Side-chain edits in a minibinder for a bacterial TTHB210-like domain-containing protein

The surface covered by the binder was a stretch of beta sheet, bordered by loops and short helices, on a bacterial TTHB210-like domain-containing protein. Leucine, valine, phenylalanine and methionine made one part of it oily, while histidines and an asparagine made the neighbouring part polar. The binder was a helical protein of 90 residues. All structures and outcomes described here were computed, and none was measured.

Target sequence: MPALAQGVEHAPPGGAYKKVSELVKLPDFLPGLGTLYVDPKTLPAGPFLAYDHTGRLVSTIYMVPLKDINEQKQFGDLPAPGGKVDHVTLSYNAGHPGVPDPHYHIVLWHVPKGQESLVAK

Starting binder sequence: SRRKQRVFNKIERLILRAERLGEKPKKARHRTAMAFYEFGELMEDPESGLLLFIVIILLDTADEGWLEAMKQIAEWLREEYGLKSLAEQQ

The predicted pose of the binder on its target:
Amino acid sequence: MPALAQGVEHAPPGGAYKKVSELVKLPDFLPGLGTLYVDPKTLPAGPFLAYDHTGRLVSTIYMVPLKDINEQKQFGDLPAPGGKVDHVTLSYNAGHPGVPDPHYHIVLWHVPKGQESLVAK
Amino acid sequence: SRRKQRVFNKIERLILRAERLGEKPKKARHRTAMAFYEFGELMEDPESGLLLFIVIILLDTADEGWLEAMKQIAEWLREEYGLKSLAEQQ
């Protein structure tokens, strides 16, 4: 059964992924991001899987600390969700007082640029 | 708790400021994220506080909706911890 073997394209992704709202008290759907799932063992790096209101996978988000990049750490076996990657966004976050350290967000978008708004509301 | 209420009031004021002034997203996110971090430090479970903060900073990837998400998260926290909104404190 393809959905059981490869089923991250539609929520729930299964496996070790837990809905973020079940790990911390917050709404299931977050405007701008979607409904988030993460394997808690991968925190804070992720990946985070983000779904729209219909349960369709919209994006996959990784957080990569600047320290790891500066140390030329290799990330050879990052989990990759199923589905087509339409485009990628890389953005830098200088960090906030306290935590976390400076990092990049790497976003794999599984929908066209014009459909990023599927999670805006 | 009076400390949670005080920090929550700060979160609401910062969200209202961002909405009213049309503050640039980067600055508004930074100020508000600091208040959410402070609130997370008052949560009984340190892991929940950290995950809350991680979710808040993931909003940096959102071009649209990030302010509404912060508003909804604040409302959820208000209900979870039995806090009063600024409007209710008048």
């Amino acid at each position: 059964m393809p959905a059981l073997a490869q089923g991250v394209e539609h929520a729930p992704p299964g496996g070790a992924y837990k809905k973020v709202s079940e790990l911390v008290k917050l709404p299931d759907f977050l405007p701008g991001l979607g409904t988030l799932y993460v394997d808690p063992k991968t925190l804070p790096a992720g990946p985070f899987l983000a779904y729209d209101h219909t349960g369709r996978l919209v994006s996959t988000i990784y957080m990569v600390p600047l320290k790891d990049i500066n140390e030329q750490k290799q990330f050879g076996d990052l989990p990759a969700p199923g589905g087509k990657v339409d485009h990628v966004t890389l953005s830098y976050n200088a960090g906030h007082p306290g935590v976390p350290d400076p990092h990049y967000h790497i976003v794999l978008w599984h929908v066209p640029k014009g459909q990023e708004s599927l999670v805006a509301k | 708790s009076r400390r949670k209420q005080r920090v929550f009031n700060k979160i609401e004021r910062l969200i209202l400021r961002a909405e009213r002034l049309g503050e640039k997203p980067k600055k508004a996110r930074h100020r508000t994220a600091m208040a959410f971090y402070e609130f997370g430090e008052l949560m009984e479970d340190p892991e929940s506080g950290l995950l809350l903060f991680i979710v808040i900073i993931l909003l940096d990837t959102a071009d649209e909706g990030w302010l509404e998400a912060m508003k909804q998260i604040a409302e959820w926290l208000r209900e979870e911890y039995g806090l009063k909104s600024l409007a209710e404190q008048q």

In the starting model, binder helix 3 lay across the sheet, from target F48 and M63 to N93 and H105. Helix 2 met the target loop from H96 to V99, and helix 4 followed the target loop from K25 to P31. Each trial edited the running best and was ranked against it, and edits were carried forward only when the variant ranked higher.

Trial 1 made V55->I/L59->Y, and its predicted affinity came out far behind the starting design. Both positions lay on helix 3, where V55 had rested against target L26 and L59 against target L33. The variant could not be placed reliably on the target, so there were no new contacts to read. Both edits added bulk, suggesting crowding, but neither could be blamed alone.

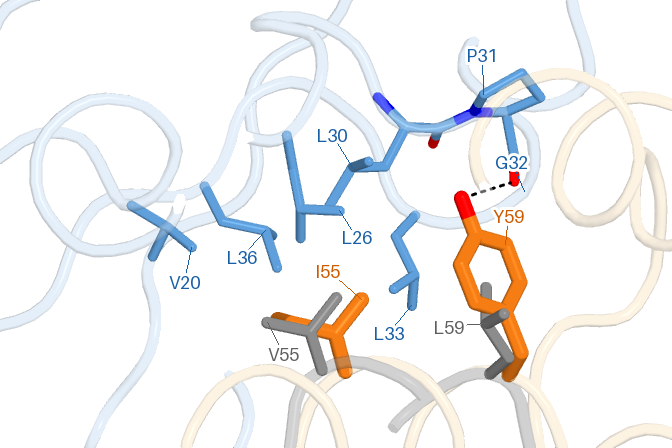
V55->I/L59->Y near target L26, L30 and L33, with old side chains in gray, new ones in orange and target residues in blue. These views use one predicted model apiece and draw its polar contacts as dashes; the text follows the consensus of the predictions, so the two can differ.

Trial 2, A33->D/L51->R, seemed to hurt predicted binding. On helix 2, D33 leaned on target H96, which alanine had only grazed. On helix 3, L51 had sat among target V20, L23, V24 and L43. Arginine kept all but V20, and binder E80 also lost target K25. A charge in that oily patch was a plausible cost, although the aspartate may have contributed.

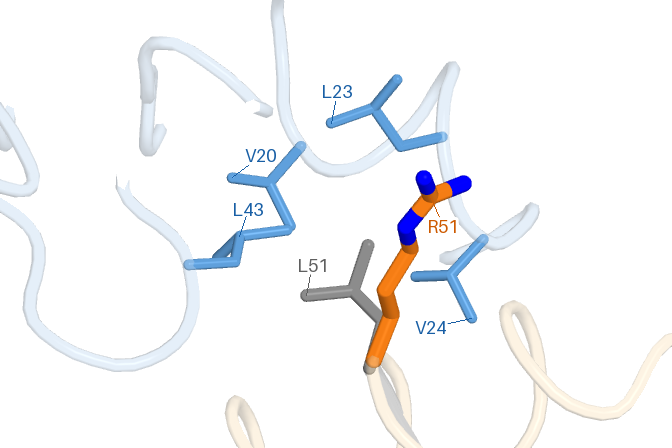
L51->R beside target V20, L23, V24 and L43.

The computed verdict on trial 3, L51->P/E68->R, was greatly reduced binding. L51 had occupied the same oily patch, and E68 on helix 4 had touched target P31. No dependable bound arrangement emerged for the variant. Proline lacks the backbone hydrogen used in helical hydrogen bonds and may have distorted helix 3, but its effect was not separated from the charge reversal.

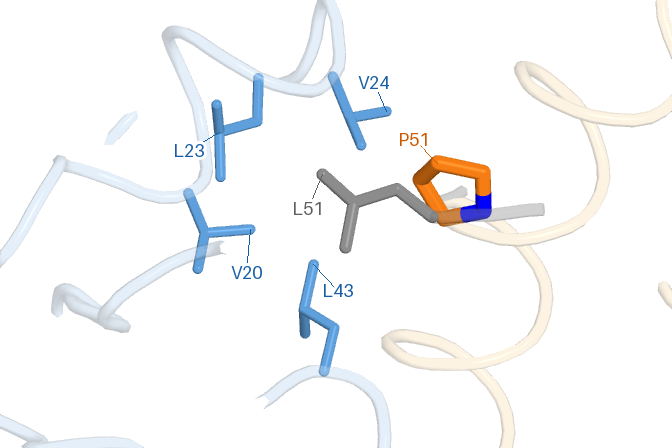
L51->P with target V20, L23, V24 and L43.

In trial 4, the M43->L/D60->L variant was predicted to bind worse. Binder M43, in a loop, had only brushed target V24, and leucine there found no lasting contact. D60 on helix 3 had hydrogen-bonded to target N93 and lain against H105, whereas L60 merely skimmed N93 and H96. Binder F53 and I57 also lost target H96, and binder T61 lost target V107. Removing a polar partner from this polar surface seemed the likelier cause.

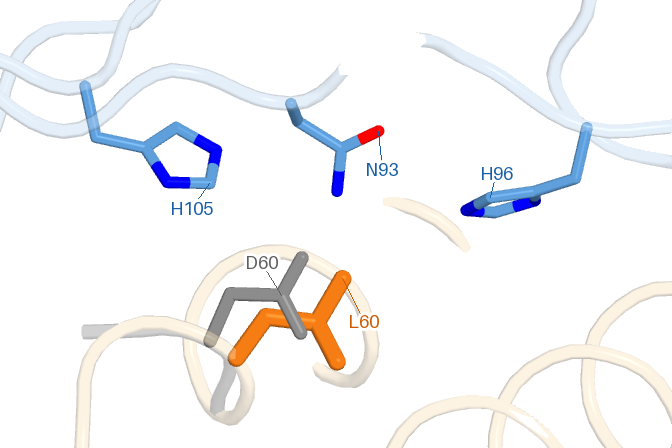
D60->L near target N93, H96 and H105.

Trial 5 made A69->E/E80->P, and its expected affinity fell far behind the running best. On helix 4, A69 had nestled against target L30 and P31, and E80 against target K25. The variant's position on the target was too uncertain to interpret. Either a larger, charged residue against the nonpolar loop or a proline within the helix could have accounted for the drop.

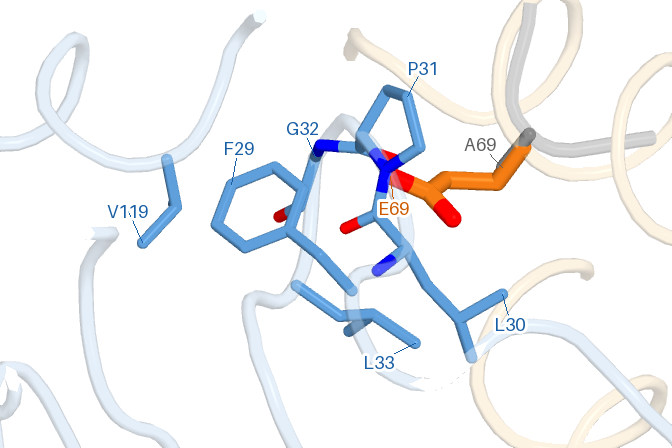
A69->E, with the variant laid onto the earlier design's pose, near target F29, L30, P31 and L33.

Trial 6, F53->Q/I57->V, appeared to help modelled binding. On helix 3, F53 had lain against target H96 and V99, while glutamine instead touched G98 and hydrogen-bonded to its backbone. Shortening I57 to valine kept target H96 and gave up M63. On helix 2, Y37 gained target H96 and P97, while H30 lost its hydrogen bond to H96. An amide suits the exposed backbone of a glycine loop, which may explain the gain, though neither edit was tested alone. Both were carried forward in the new running best.

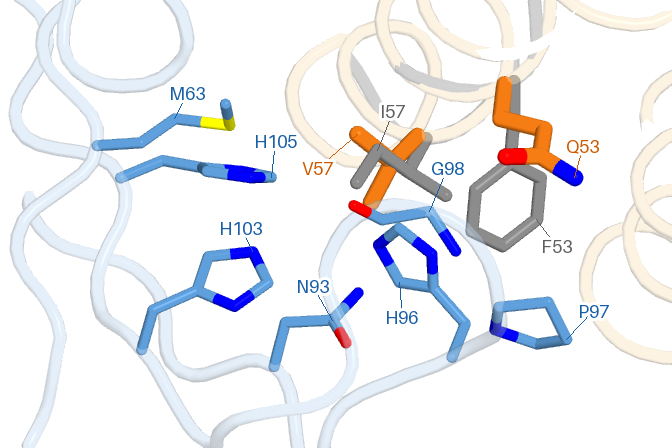
F53->Q/I57->V with target M63, H96, P97 and G98.

For trial 7, I54->V/E80->W, the predicted verdict was essentially unchanged binding. I54 on helix 3 had contacted target P44 and F48, and valine kept F48 while exchanging P44 for M63. Tryptophan at binder position 80 rested on target K25, as glutamate had. One nonpolar contact apparently substituted for another.

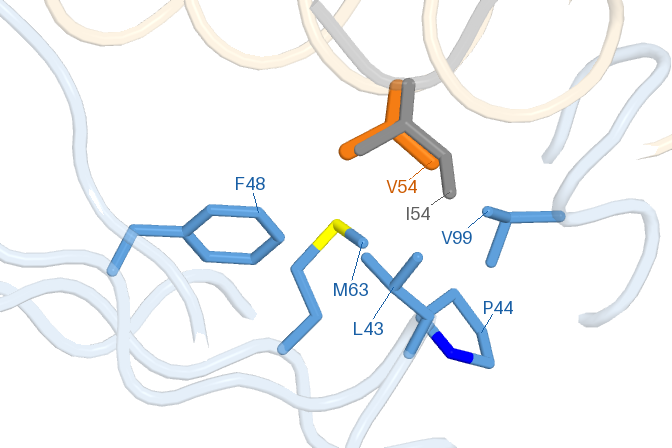
I54->V among target P44, F48 and M63.

Trial 8, L50->F/E64->D, looked neutral for predicted binding. L50 on helix 3 had touched target G98, and phenylalanine reached P44 as well. Binder loop position 64 stayed at the fringe of target G32 and A120 with either acid, and binder W76 lost target K25. The ring's extra reach brought no evident net benefit.

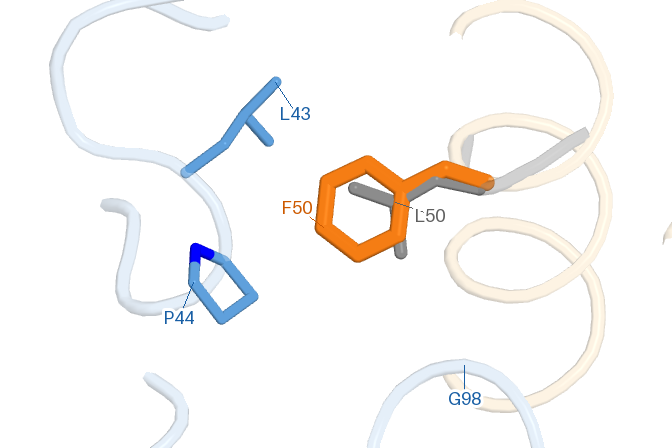
L50->F near target L43, P44 and G98.

In trial 9, the V57->D/W76->A variant was predicted to bind far better. V57 had simply rested against target H96. Aspartate kept that contact, reached M63 and formed hydrogen bonds with target N93, H96, H103 and H105. On helix 4, W76 had covered target K25, L26 and P27, which alanine scarcely reached, and binder Q53 no longer nestled against target G98.

Because position 76 gave up contact, the new network was the likeliest source of the gain, although no variant isolated it. A short carboxylate can accept hydrogen bonds from histidine and asparagine side chains, which valine and isoleucine side chains cannot do. Both edits were carried forward, joining Q53 in the running best.

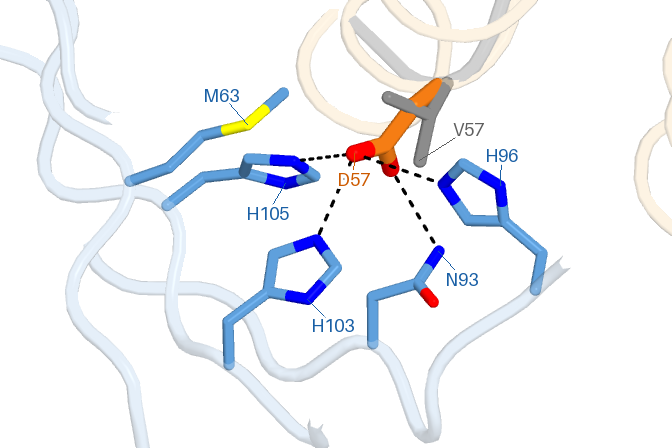
V57->D among target M63, N93, H96, H103 and H105.

Trial 10 made Y37->I/A69->E, and its computed affinity came out far behind the new running best. Y37 had contacted target H96 and P97, while isoleucine kept only H96. E69 still met target L30 and P31, but brought a charge to them. Elsewhere, binder L50, D57 and L58 lost target G98, M63 and F48 respectively, although binder M34 and S48 gained contacts. A69->E had now appeared in two large losses with different partners, which cast suspicion on it without clearing Y37->I.

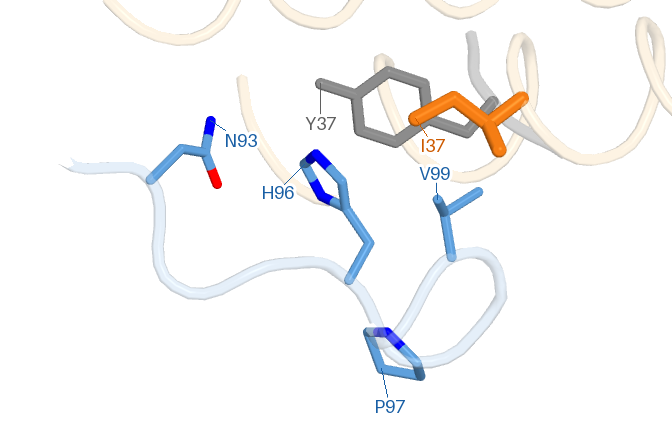
Y37->I beside target N93, H96, P97 and V99.

Trial 11, I54->L/A76->V, seemed to leave modelled binding about where it was. L54 kept target P44 and traded F48 for L43 and M63. V76 restored contact with target K25, L26 and P27, while binder D57 lost target M63. Both edited positions appeared to tolerate modest changes in nonpolar shape.

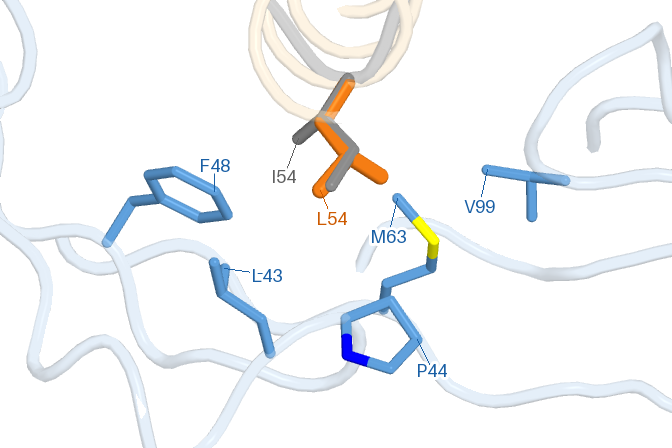
I54->L with target L43, P44, F48 and M63.

The computed verdict on trial 12, T61->D/Q72->D, was little change in binding. T61 on helix 3 had lain against target H105 and V107. Aspartate gave up V107 but hydrogen-bonded to target S91 and H105. On helix 4, D72 only grazed target P31, where glutamine had made fuller contact, and binder D60 lost its bond to target N93. The gains and losses may have cancelled.

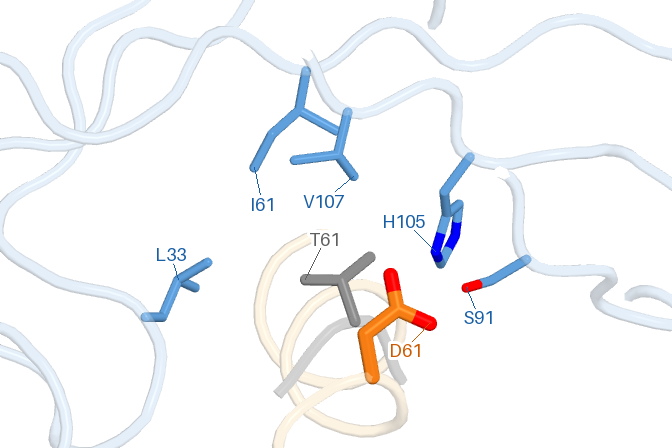
T61->D near target S91, H105 and V107.

In trial 13, the T61->Q/A69->W variant was predicted to bind far worse. Q61 lost target V107 and hardly reached H105, while W69 lost target L30 and only brushed P31. Binder D57 and L58 came away from target M63, and binder D60 lost its bond to target N93. Larger side chains making less contact suggested that the binder had been pushed out of place. That fitted the earlier results at position 69, though glutamine may have shared the blame.

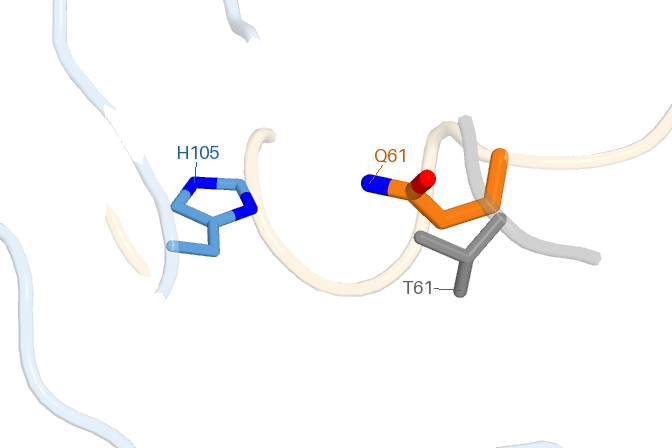
T61->Q beside target H105, with the old binder laid onto the new pose.

Trial 14 made E41->V/E80->D, and its predicted affinity came out about even with the running best. E41 on helix 2 had rested on target P97, which valine scarcely touched. D80 stayed against target K25 and added a salt bridge to it. Water competes with charge pairs at the edge of an interface, so the bridge may have been worth little, or the loss at P97 may have offset it.

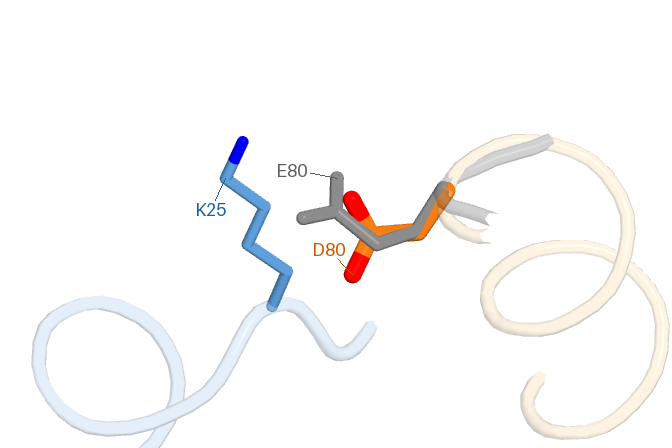
E80->D beside target K25.

Trial 15, G65->I/E80->R, appeared to weaken computed binding. G65, in a binder loop, had only skirted target P31, G32 and A120, and isoleucine settled against them. R80 still touched target K25, now bringing positive charges together. Among other shifts, binder D57 lost target M63 and binder T61 lost target V107. Repulsion or the loss of glycine's backbone freedom could have outweighed the added contact.

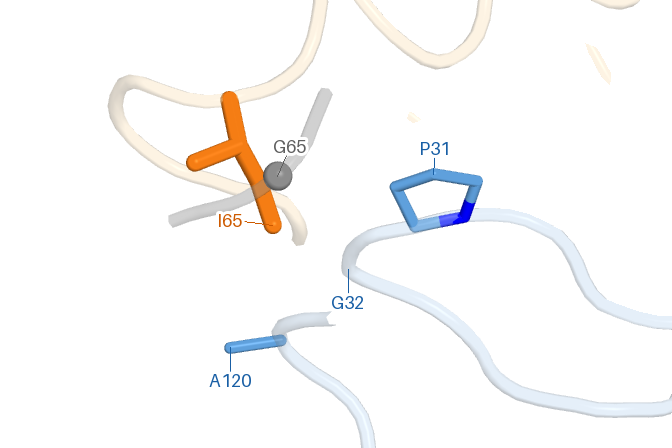
G65->I near target P31, G32 and A120.

For trial 16, M43->A/A76->I, the predicted verdict was roughly unchanged binding. A43 lost methionine's faint contact with target V24, while I76 lay against target K25, L26 and P27, which alanine had hardly reached. As with valine in trial 11, filling this space brought no clear benefit, and the running best stayed in place.

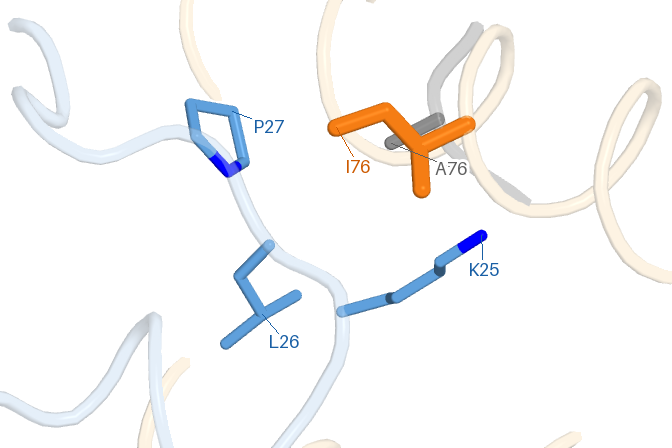
A76->I with target K25, L26 and P27.

The best design overall was the trial 9 variant, which had a confidently modelled interface and was predicted to bind far better than the start. It differed from the starting sequence by F53->Q/I57->D/W76->A, with position 57 having passed through valine.

Final binder sequence: SRRKQRVFNKIERLILRAERLGEKPKKARHRTAMAFYEFGELMEDPESGLLLQIVIDLLDTADEGWLEAMKQIAEALREEYGLKSLAEQQ

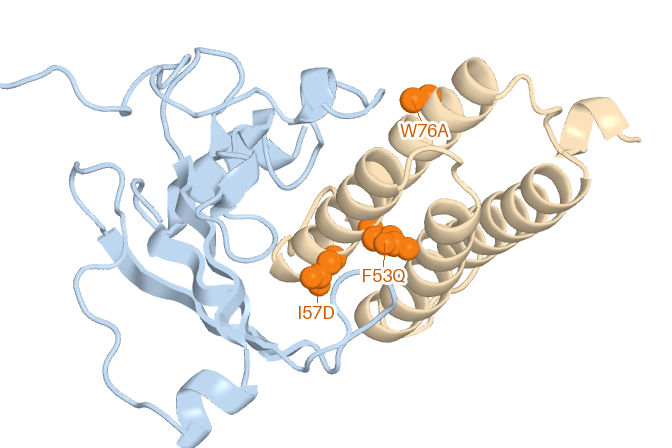
The whole final complex, with the target in pale blue, the binder in pale orange and the side chains of F53->Q/I57->D/W76->A as orange spheres.

Taken together, the predictions favored a helix 3 that matched both kinds of target surface. On the polar side, that meant aspartate at binder position 57 facing target N93, H96, H103 and H105, supported by binder D60 at target N93 and binder Q53 beside target P97. On the oily side, it meant aliphatic residues at binder positions 51, 54, 55, 58 and 59, covering target L23, V24, L26, L33, L43, F48 and M63. At the flanks, the favored design kept a small alanine at 69 against target L30 and P31, and tyrosine at 37 against target H96 and P97. Binder positions 50, 54 and 76 tolerated other nonpolar residues without clear gain.

Since edits came in pairs, the warnings about single positions remained inferences. The predictions disfavored variants with bulk or charge at binder position 69, charge at 51, added bulk at 55 and 59 together, a nonpolar replacement for D60, or proline in the contacting helices. Extra contact alone did not reliably improve predicted binding, and the largest gain accompanied a short acidic side chain set among the target's histidines.